Designing a minibinder for RteC

The site on RteC, a protein from Prevotellaceae, poses a problem of mixed chemistry: its helices present greasy side chains beside charged and polar ones. A binder has to cover the former without stranding the latter away from water or a hydrogen-bonding partner. The starting design is a three-helix minibinder of 66 residues.

Target sequence: MSNKRDLKRTINYICSDLFAECIAASLYSGEPDQENVKALLASILNIHTNYICRISHPEPGVEKKLYFKNLIKNFNKDVSEVIDQINAMQ

Starting binder: SAVRRAVREAIREAEELGFDDAELREVMMELQYLVEELIASGKASEESVVRAIREFLESLREQYQQ

Co-folded model of the target and the binder:
Amino acid sequence: MSNKRDLKRTINYICSDLFAECIAASLYSGEPDQENVKALLASILNIHTNYICRISHPEPGVEKKLYFKNLIKNFNKDVSEVIDQINAMQ
Amino acid sequence: SAVRRAVREAIREAEELGFDDAELREVMMELQYLVEELIASGKASEESVVRAIREFLESLREQYQQ
């Protein structure tokens, strides 16, 4: 498993890619719903903040290997949901 | 797309400047604000969004590199 710094870097890249994809989709979809775009961008920021915080402050009492395995699984699930919402804008 | 490249460039540059987690979040929030403002005013286009992001990036470099 990568160290915390490498994991944070990966999360930064993925969230920035989602951010960029959301912006691009809103520009190329004709007349995008401005409130939906705003909500989706805010959701991406919240995902970024939430998972960075969980990496920095792991929950005590949970085995670390399992903690980070579940964290990565949950992050990937949240990313998939955002991708689906971006695609629905198009 | 040019928009995707501009956003990725801004985030990568912030990381290379040594921004911590809170600072990087602020960069993402500012990018959101710039784009939302352009969309709300009816001025959003590929060209205007890219220009706004790049001007923000130049401002960031000047502030941090002194």

All structures and outcomes here are model predictions, and none has been tested by experiment. Every substitution is in the binder. Each variant is built on and compared with the reference, the best design so far, which is initially the starting binder.

1. Q: Is predicted binding better after Val3→Lys? A: No, it is far worse. Val3, in the first helix, rests against the target's Ile23 and Leu27. With lysine, the model finds no reliable way to dock the binder, probably because a charged group is poorly accommodated on this hydrophobic patch.

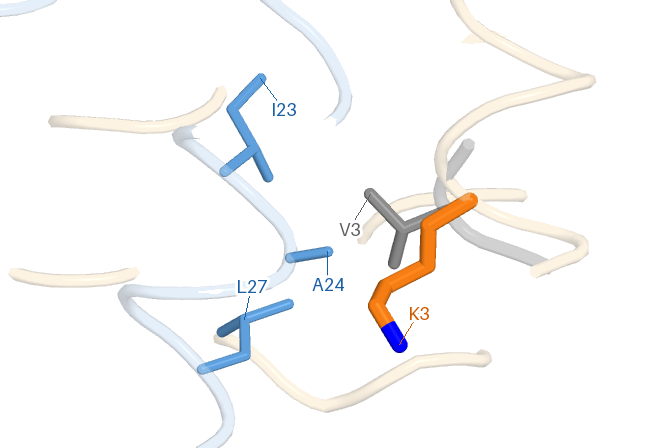
Val3→Lys near the target's Ile23, Ala24 and Leu27, with the old side chain gray, the new one orange and target residues blue. The close-ups each come from a single predicted structure, whose polar contacts are dashed; only those that persist from model to model count as bonds in the text.

2. Q: Does Ile11→His leave predicted binding unchanged? A: Yes, essentially. In the first helix, isoleucine lies against the target's Ser16; histidine hydrogen-bonds to that serine and reaches Asn12 and Tyr13. Binder Leu31 also gains contact with target Phe19. However, binder Glu15 loses its hydrogen bond to target Asn12, and binder Met28 leaves target Cys15 and His48, so gains and losses may cancel.

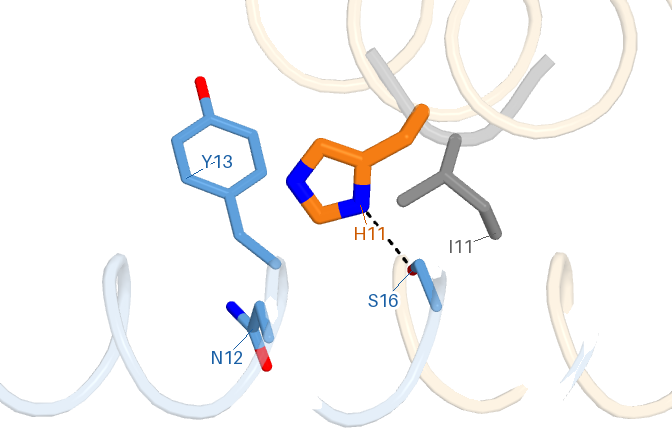
Ile11→His with the target's Asn12, Tyr13 and Ser16.

3. Q: Relative to the reference, is the Ser45→Arg variant predicted to bind more tightly or more loosely? A: Neither. This loop serine only grazes the target's Leu27, and arginine finds no lasting partner, presumably leaving its charge in water.

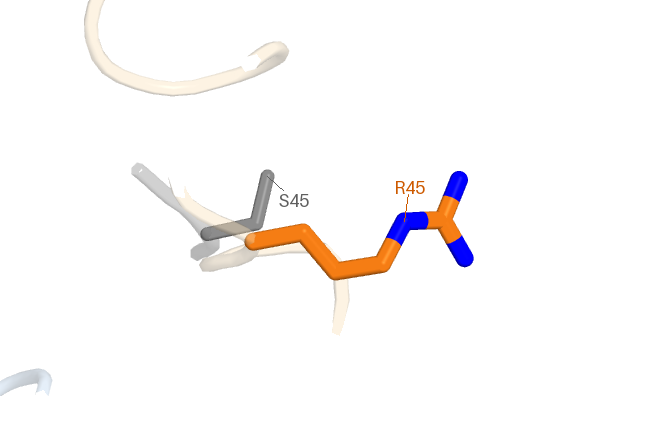
Ser45→Arg, with no target residue near enough to be drawn.

4. Q: True or false: the Ile39→Tyr variant is predicted to bind less tightly than the reference. A: False; the two are roughly equal. Ile39, in the second helix, meets the target's Gln34 through packing and a backbone hydrogen bond. Tyrosine keeps the packing, adds target Pro32 and hydrogen-bonds to Ser26 instead, apparently an even trade.

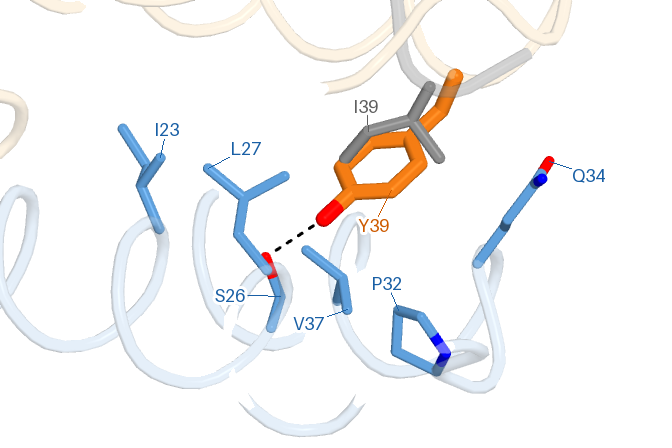
Ile39→Tyr with the target's Ile23, Ser26, Leu27, Pro32, Gln34 and Val37.

5. Q: Does predicted binding improve after Ser45→Thr? A: No, it stays about level. Threonine adds a methyl group to the loop but, like serine, only brushes the target's Leu27.

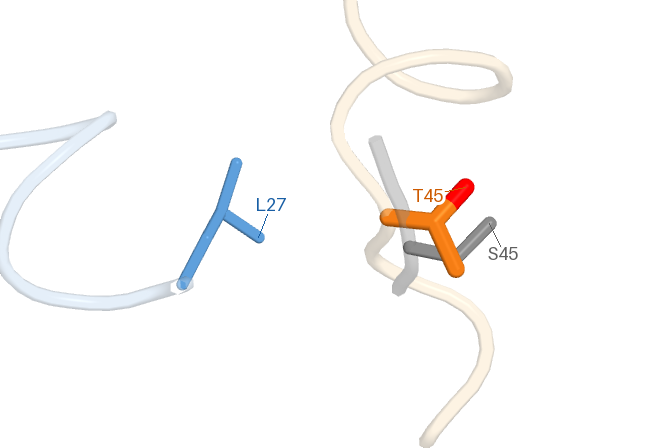
Ser45→Thr beside the target's Leu27.

6. Q: Does Val49→Phe leave computed binding unchanged? A: Yes, more or less. From the third helix, valine touches the target's Leu27, while the larger ring covers Ile23 too. Binder Asp21, Leu31 and Val35 also gain packing against target Lys8, Phe19 and Leu41, respectively. The contacts do not explain why this brings no benefit.

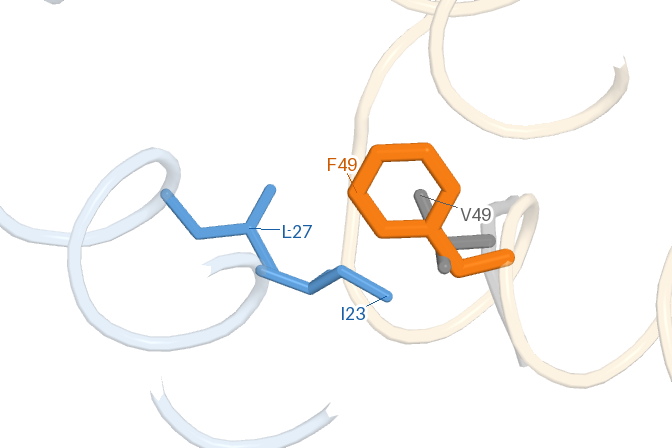
Val49→Phe with the target's Ile23 and Leu27.

7. Q: With Glu15→Arg and Met28→His together, is the variant expected to bind more tightly or more loosely than the reference? A: More loosely. Glu15, in the first helix, hydrogen-bonds to the target's Asn12 and lies against Tyr13. Met28, in the second, nestles among the target's Cys15, Phe19, Leu45 and His48. The variant has no dependable docked structure. Either the charge reversal or a polar ring in a largely greasy pocket could be responsible.

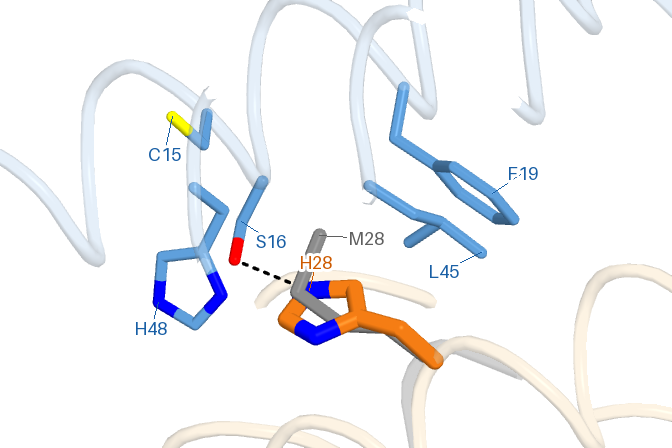
Met28→His with the target's Cys15, Ser16, Phe19, Leu45 and His48.

8. Q: True or false: the variant with Ser1→Asn and Met29→Ile has weaker predicted binding than the reference. A: False; binding is roughly equal. At the binder's N-terminus, asparagine skims the target's Ala24 and Tyr28 just as serine does. In the second helix, isoleucine preserves methionine's hydrophobic contact with target Leu45.

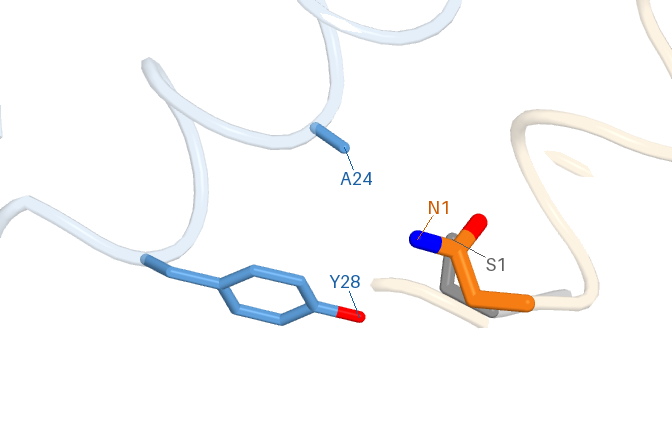
Ser1→Asn with the target's Ala24 and Tyr28.

9. Q: Is modelled binding better after Ser1→Gly? A: Not better; about the same. Removing the terminal side chain ends its faint contact with the target's Ala24 and Tyr28, which seems to contribute little.

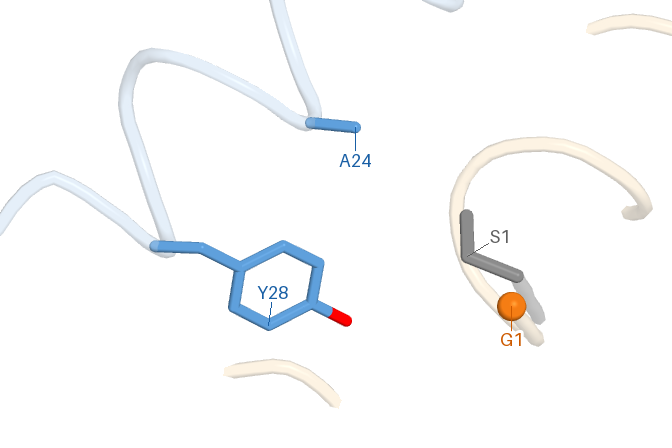
Ser1→Gly near the target's Ala24 and Tyr28.

10. Q: Do Gln32→Lys and Ile39→Ala, both in the second helix, leave predicted binding unchanged? A: Yes, roughly. Lysine keeps glutamine's contacts with the target's Phe19 and Leu41 and adds Ala42 and Leu45, plausibly through its long hydrocarbon stem. Alanine gives up the backbone hydrogen bond and most of the packing with target Gln34, and binder Leu24 leaves target Asn12. The substitutions may offset each other, or both may matter little.

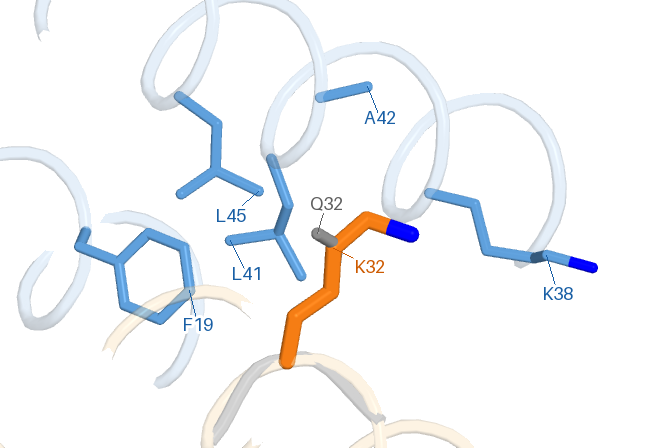
Gln32→Lys with the target's Phe19, Lys38, Leu41, Ala42 and Leu45.

11. Q: Relative to the reference, is the variant with Val3→Ala and Met29→Phe a tighter or a looser binder in the model? A: Looser. Alanine loses valine's hold on the target's Ile23 and Leu27, and phenylalanine makes only glancing contact with target Leu45, where methionine sits snugly. Lost hydrophobic packing is a likely cause, though the blame cannot be divided between the two.

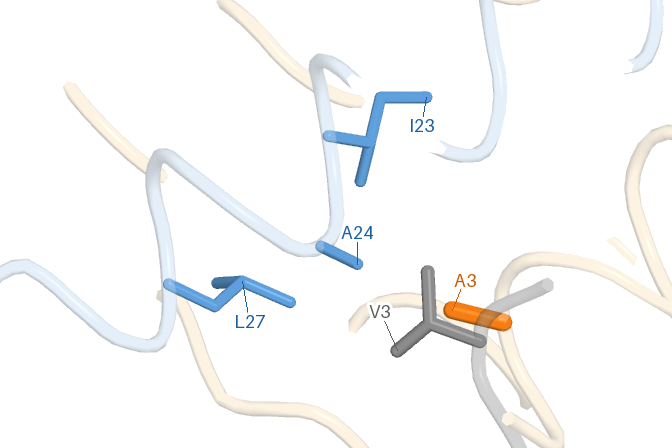
Val3→Ala near the target's Ile23, Ala24 and Leu27.

12. Q: True or false: the variant with Val3→Asn and Gln32→Ile is predicted to bind less tightly than the reference. A: True. Asparagine trades packing on the target's Ile23 and Leu27 for a hydrogen bond to the backbone of Ala20. Isoleucine retains target Phe19 and Leu41 and adds Leu45. Binder Arg25 gains a hydrogen bond to target Thr49, while binder Ile11 and Met28 lose target Ser16 and Cys15, respectively. Neither substitution is isolated, but every variant replacing Val3 fares worse, which suggests that its branched hydrocarbon matters.

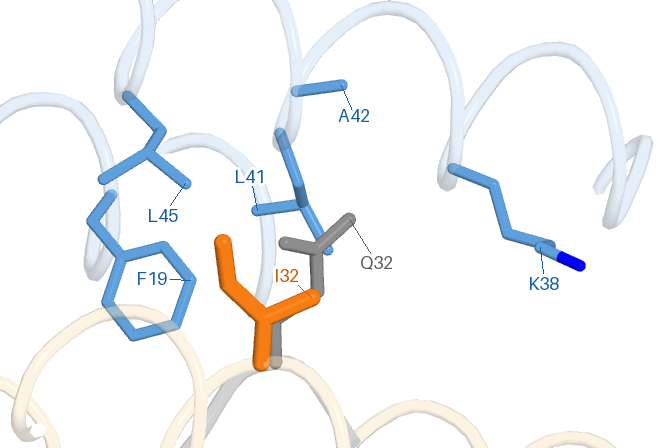
Gln32→Ile with the target's Phe19, Lys38, Leu41, Ala42 and Leu45.

13. Q: Is predicted binding better after Ser1→Asn alone? A: No, it is about the same. Here asparagine settles against the target's Tyr28, which serine only skims, but contact from a presumably mobile chain end appears to be worth little.

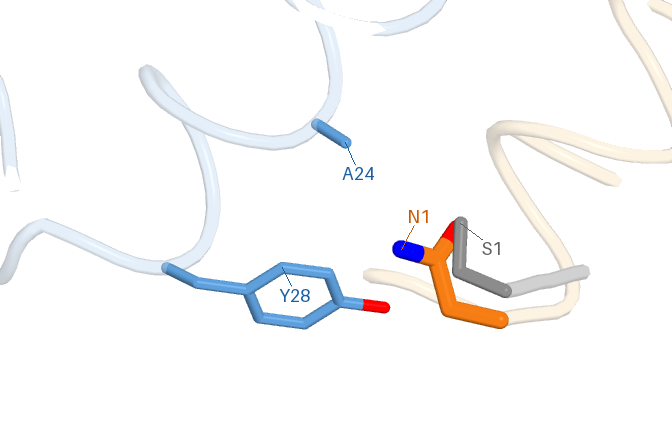
Ser1→Asn as a single substitution, with the target's Ala24 and Tyr28.

14. Q: Does Arg12→Asp leave predicted binding unchanged? A: No, it goes up. This first-helix arginine has no stable target partner, whereas aspartate accepts a hydrogen bond from the target's Tyr13. Binder Arg25 also gains a hydrogen bond to target Thr49, and binder Leu31 meets target Phe19. The benefit could come from the new bond, the reversed charge or a small shift in fit. This variant becomes the reference.

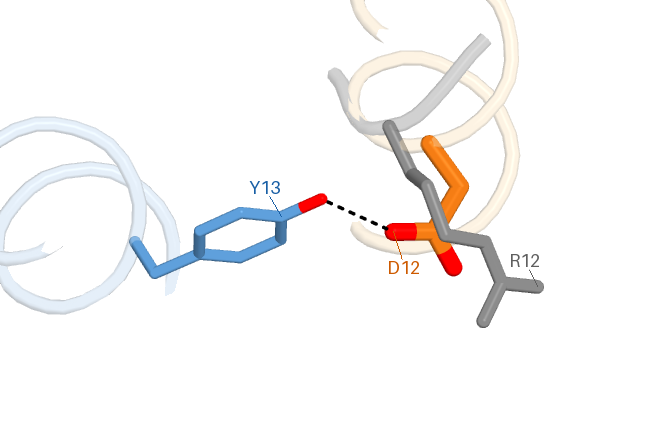
Arg12→Asp beside the target's Tyr13.

15. Q: Relative to the new reference, is the Arg8→Lys variant predicted to be a tighter or a looser binder? A: Much tighter. From the first helix, arginine makes only a salt bridge to the target's Asp17. Lysine keeps it, hydrogen-bonds to target Ser16 and the backbone of Tyr13, and packs against all three. Its compact ammonium group probably fits this polar niche better than a broad guanidinium. Binder Val3 shifts from target Ile23 toward Ala24 and Leu27, and binder Ser1 rests on target Tyr28. Binder Asp12 loses its bond to target Tyr13, and binder Arg25 its packing on target Thr49. Lys8 joins Asp12 in the reference.

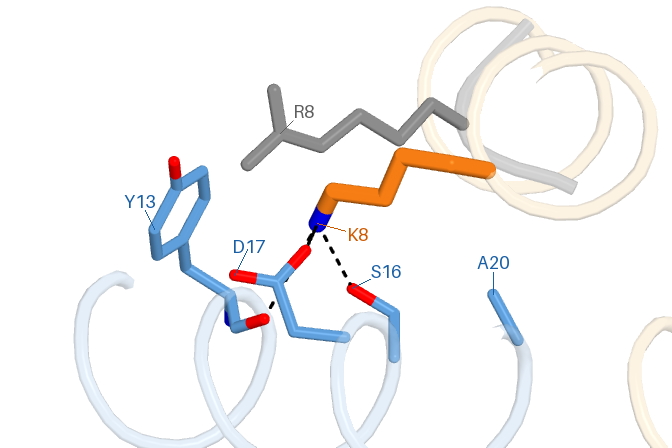
Arg8→Lys with the target's Tyr13, Ser16, Asp17 and Ala20.

16. Q: True or false: with Asp21→Ser and Leu31→Ile, both in the second helix, predicted binding is weaker than the reference's. A: False; it is stronger. Serine gives up aspartate's salt bridge to the target's own Lys8 but keeps the hydrogen bond to target Asn12 and the contact with Ile52. Isoleucine packs against target Phe19, which leucine does not steadily reach in this reference. Meanwhile binder Met29 and Gln32 lose packing on target Leu45 and Phe19, respectively. Better coverage of that ring may help, as may having one less charge to pull from water, but neither substitution can claim the credit. Both carry forward.

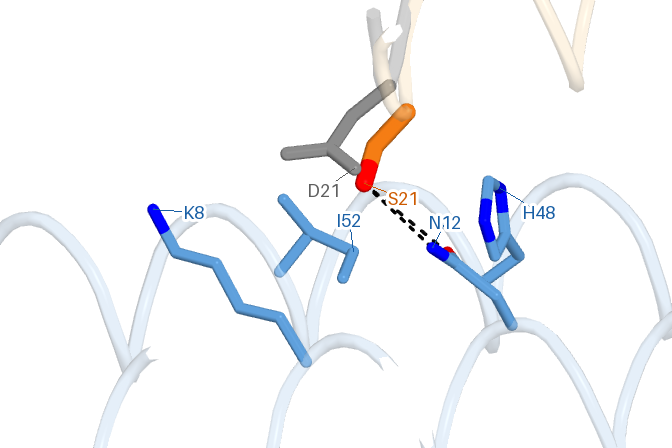
Asp21→Ser with the target's Lys8, Asn12, His48 and Ile52.

17. Q: Is computed binding better after Ile39→Met? A: Not better; essentially unchanged. Isoleucine now lies against the target's Leu27 and Gln34, while flexible methionine only brushes Ser26 and Gln34. As with tyrosine and alanine, this second-helix position seems forgiving.

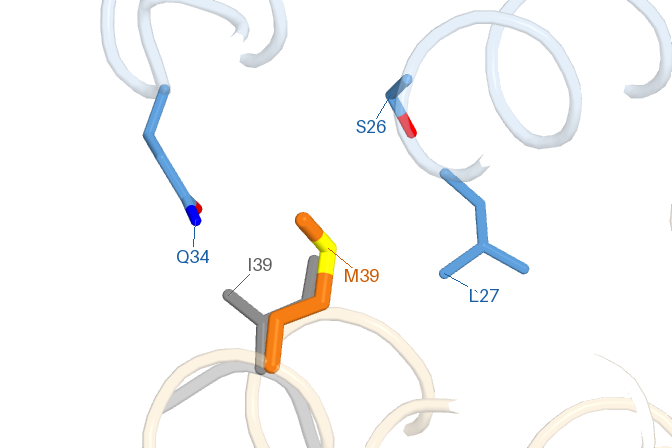
Ile39→Met with the target's Ser26, Leu27 and Gln34.

18. Q: Do Leu24→Ile and Met29→Glu leave predicted binding unchanged? A: Yes, approximately. In the second helix, isoleucine gives up leucine's contact with the target's Asn12 and grazes His48. Glutamate rests on target Leu45, which methionine now scarcely reaches, perhaps using its stem while its charge stays in water.

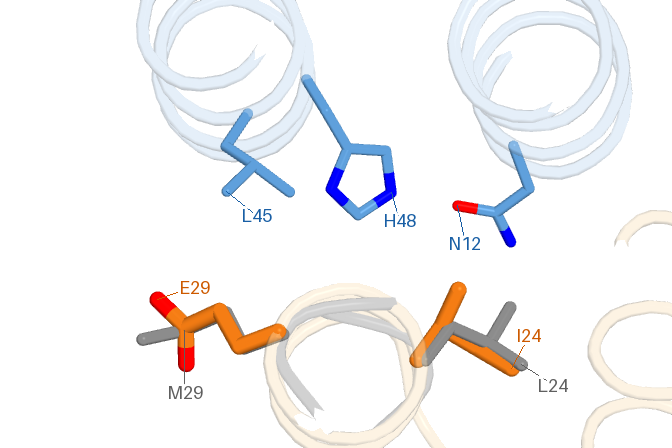
Leu24→Ile and Met29→Glu with the target's Asn12, Leu45 and His48.

The best design is variant 16, carrying Arg8→Lys, Arg12→Asp, Asp21→Ser and Leu31→Ile. It is predicted to bind far better than the starting binder, with a confidently modelled interface.

Final binder: SAVRRAVKEAIDEAEELGFDSAELREVMMEIQYLVEELIASGKASEESVVRAIREFLESLREQYQQ

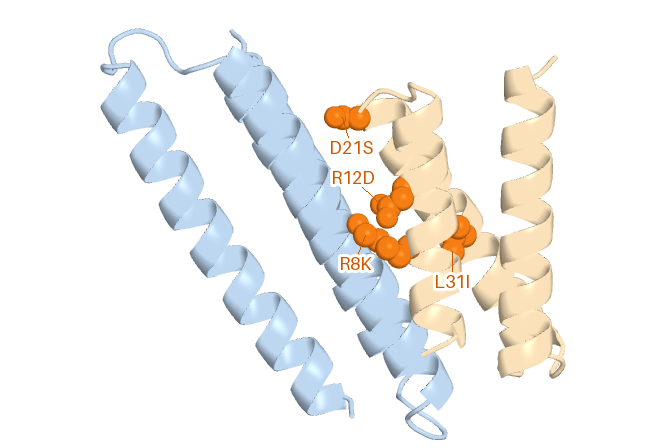
The whole final complex, with the target pale blue, the binder pale orange and side chains that differ from the start as orange spheres.

So what does RteC want from a binder? The predictions favor hydrophobic cover for two patches. Binder Val3, Val7, Val35 and Val49 share the target surface around Ile23, Ala24 and Leu27, while binder Met28 and Ile31 cover target Phe19, with the methionine also reaching Leu45 and His48.

Around these patches, the predictions favor well-fitted polar groups, above all lysine at binder position 8, facing the target's Tyr13, Ser16 and Asp17. Aspartate is preferred over arginine at binder position 12, although its hydrogen bond does not persist, and serine at 21 is favored in combination with isoleucine at 31. The final model also pairs binder Arg4 with target Glu21, binder Arg25 with target Thr49, and binder Glu46 with target Tyr28.

The predictions argue against a charged side chain at binder position 3 and, less directly, a smaller or polar one. They also disfavor combining Glu15→Arg with Met28→His. Binder positions 1, 39 and 45 tolerate the substitutions tried, and extra contacts alone, as with Val49→Phe, do not ensure tighter predicted binding.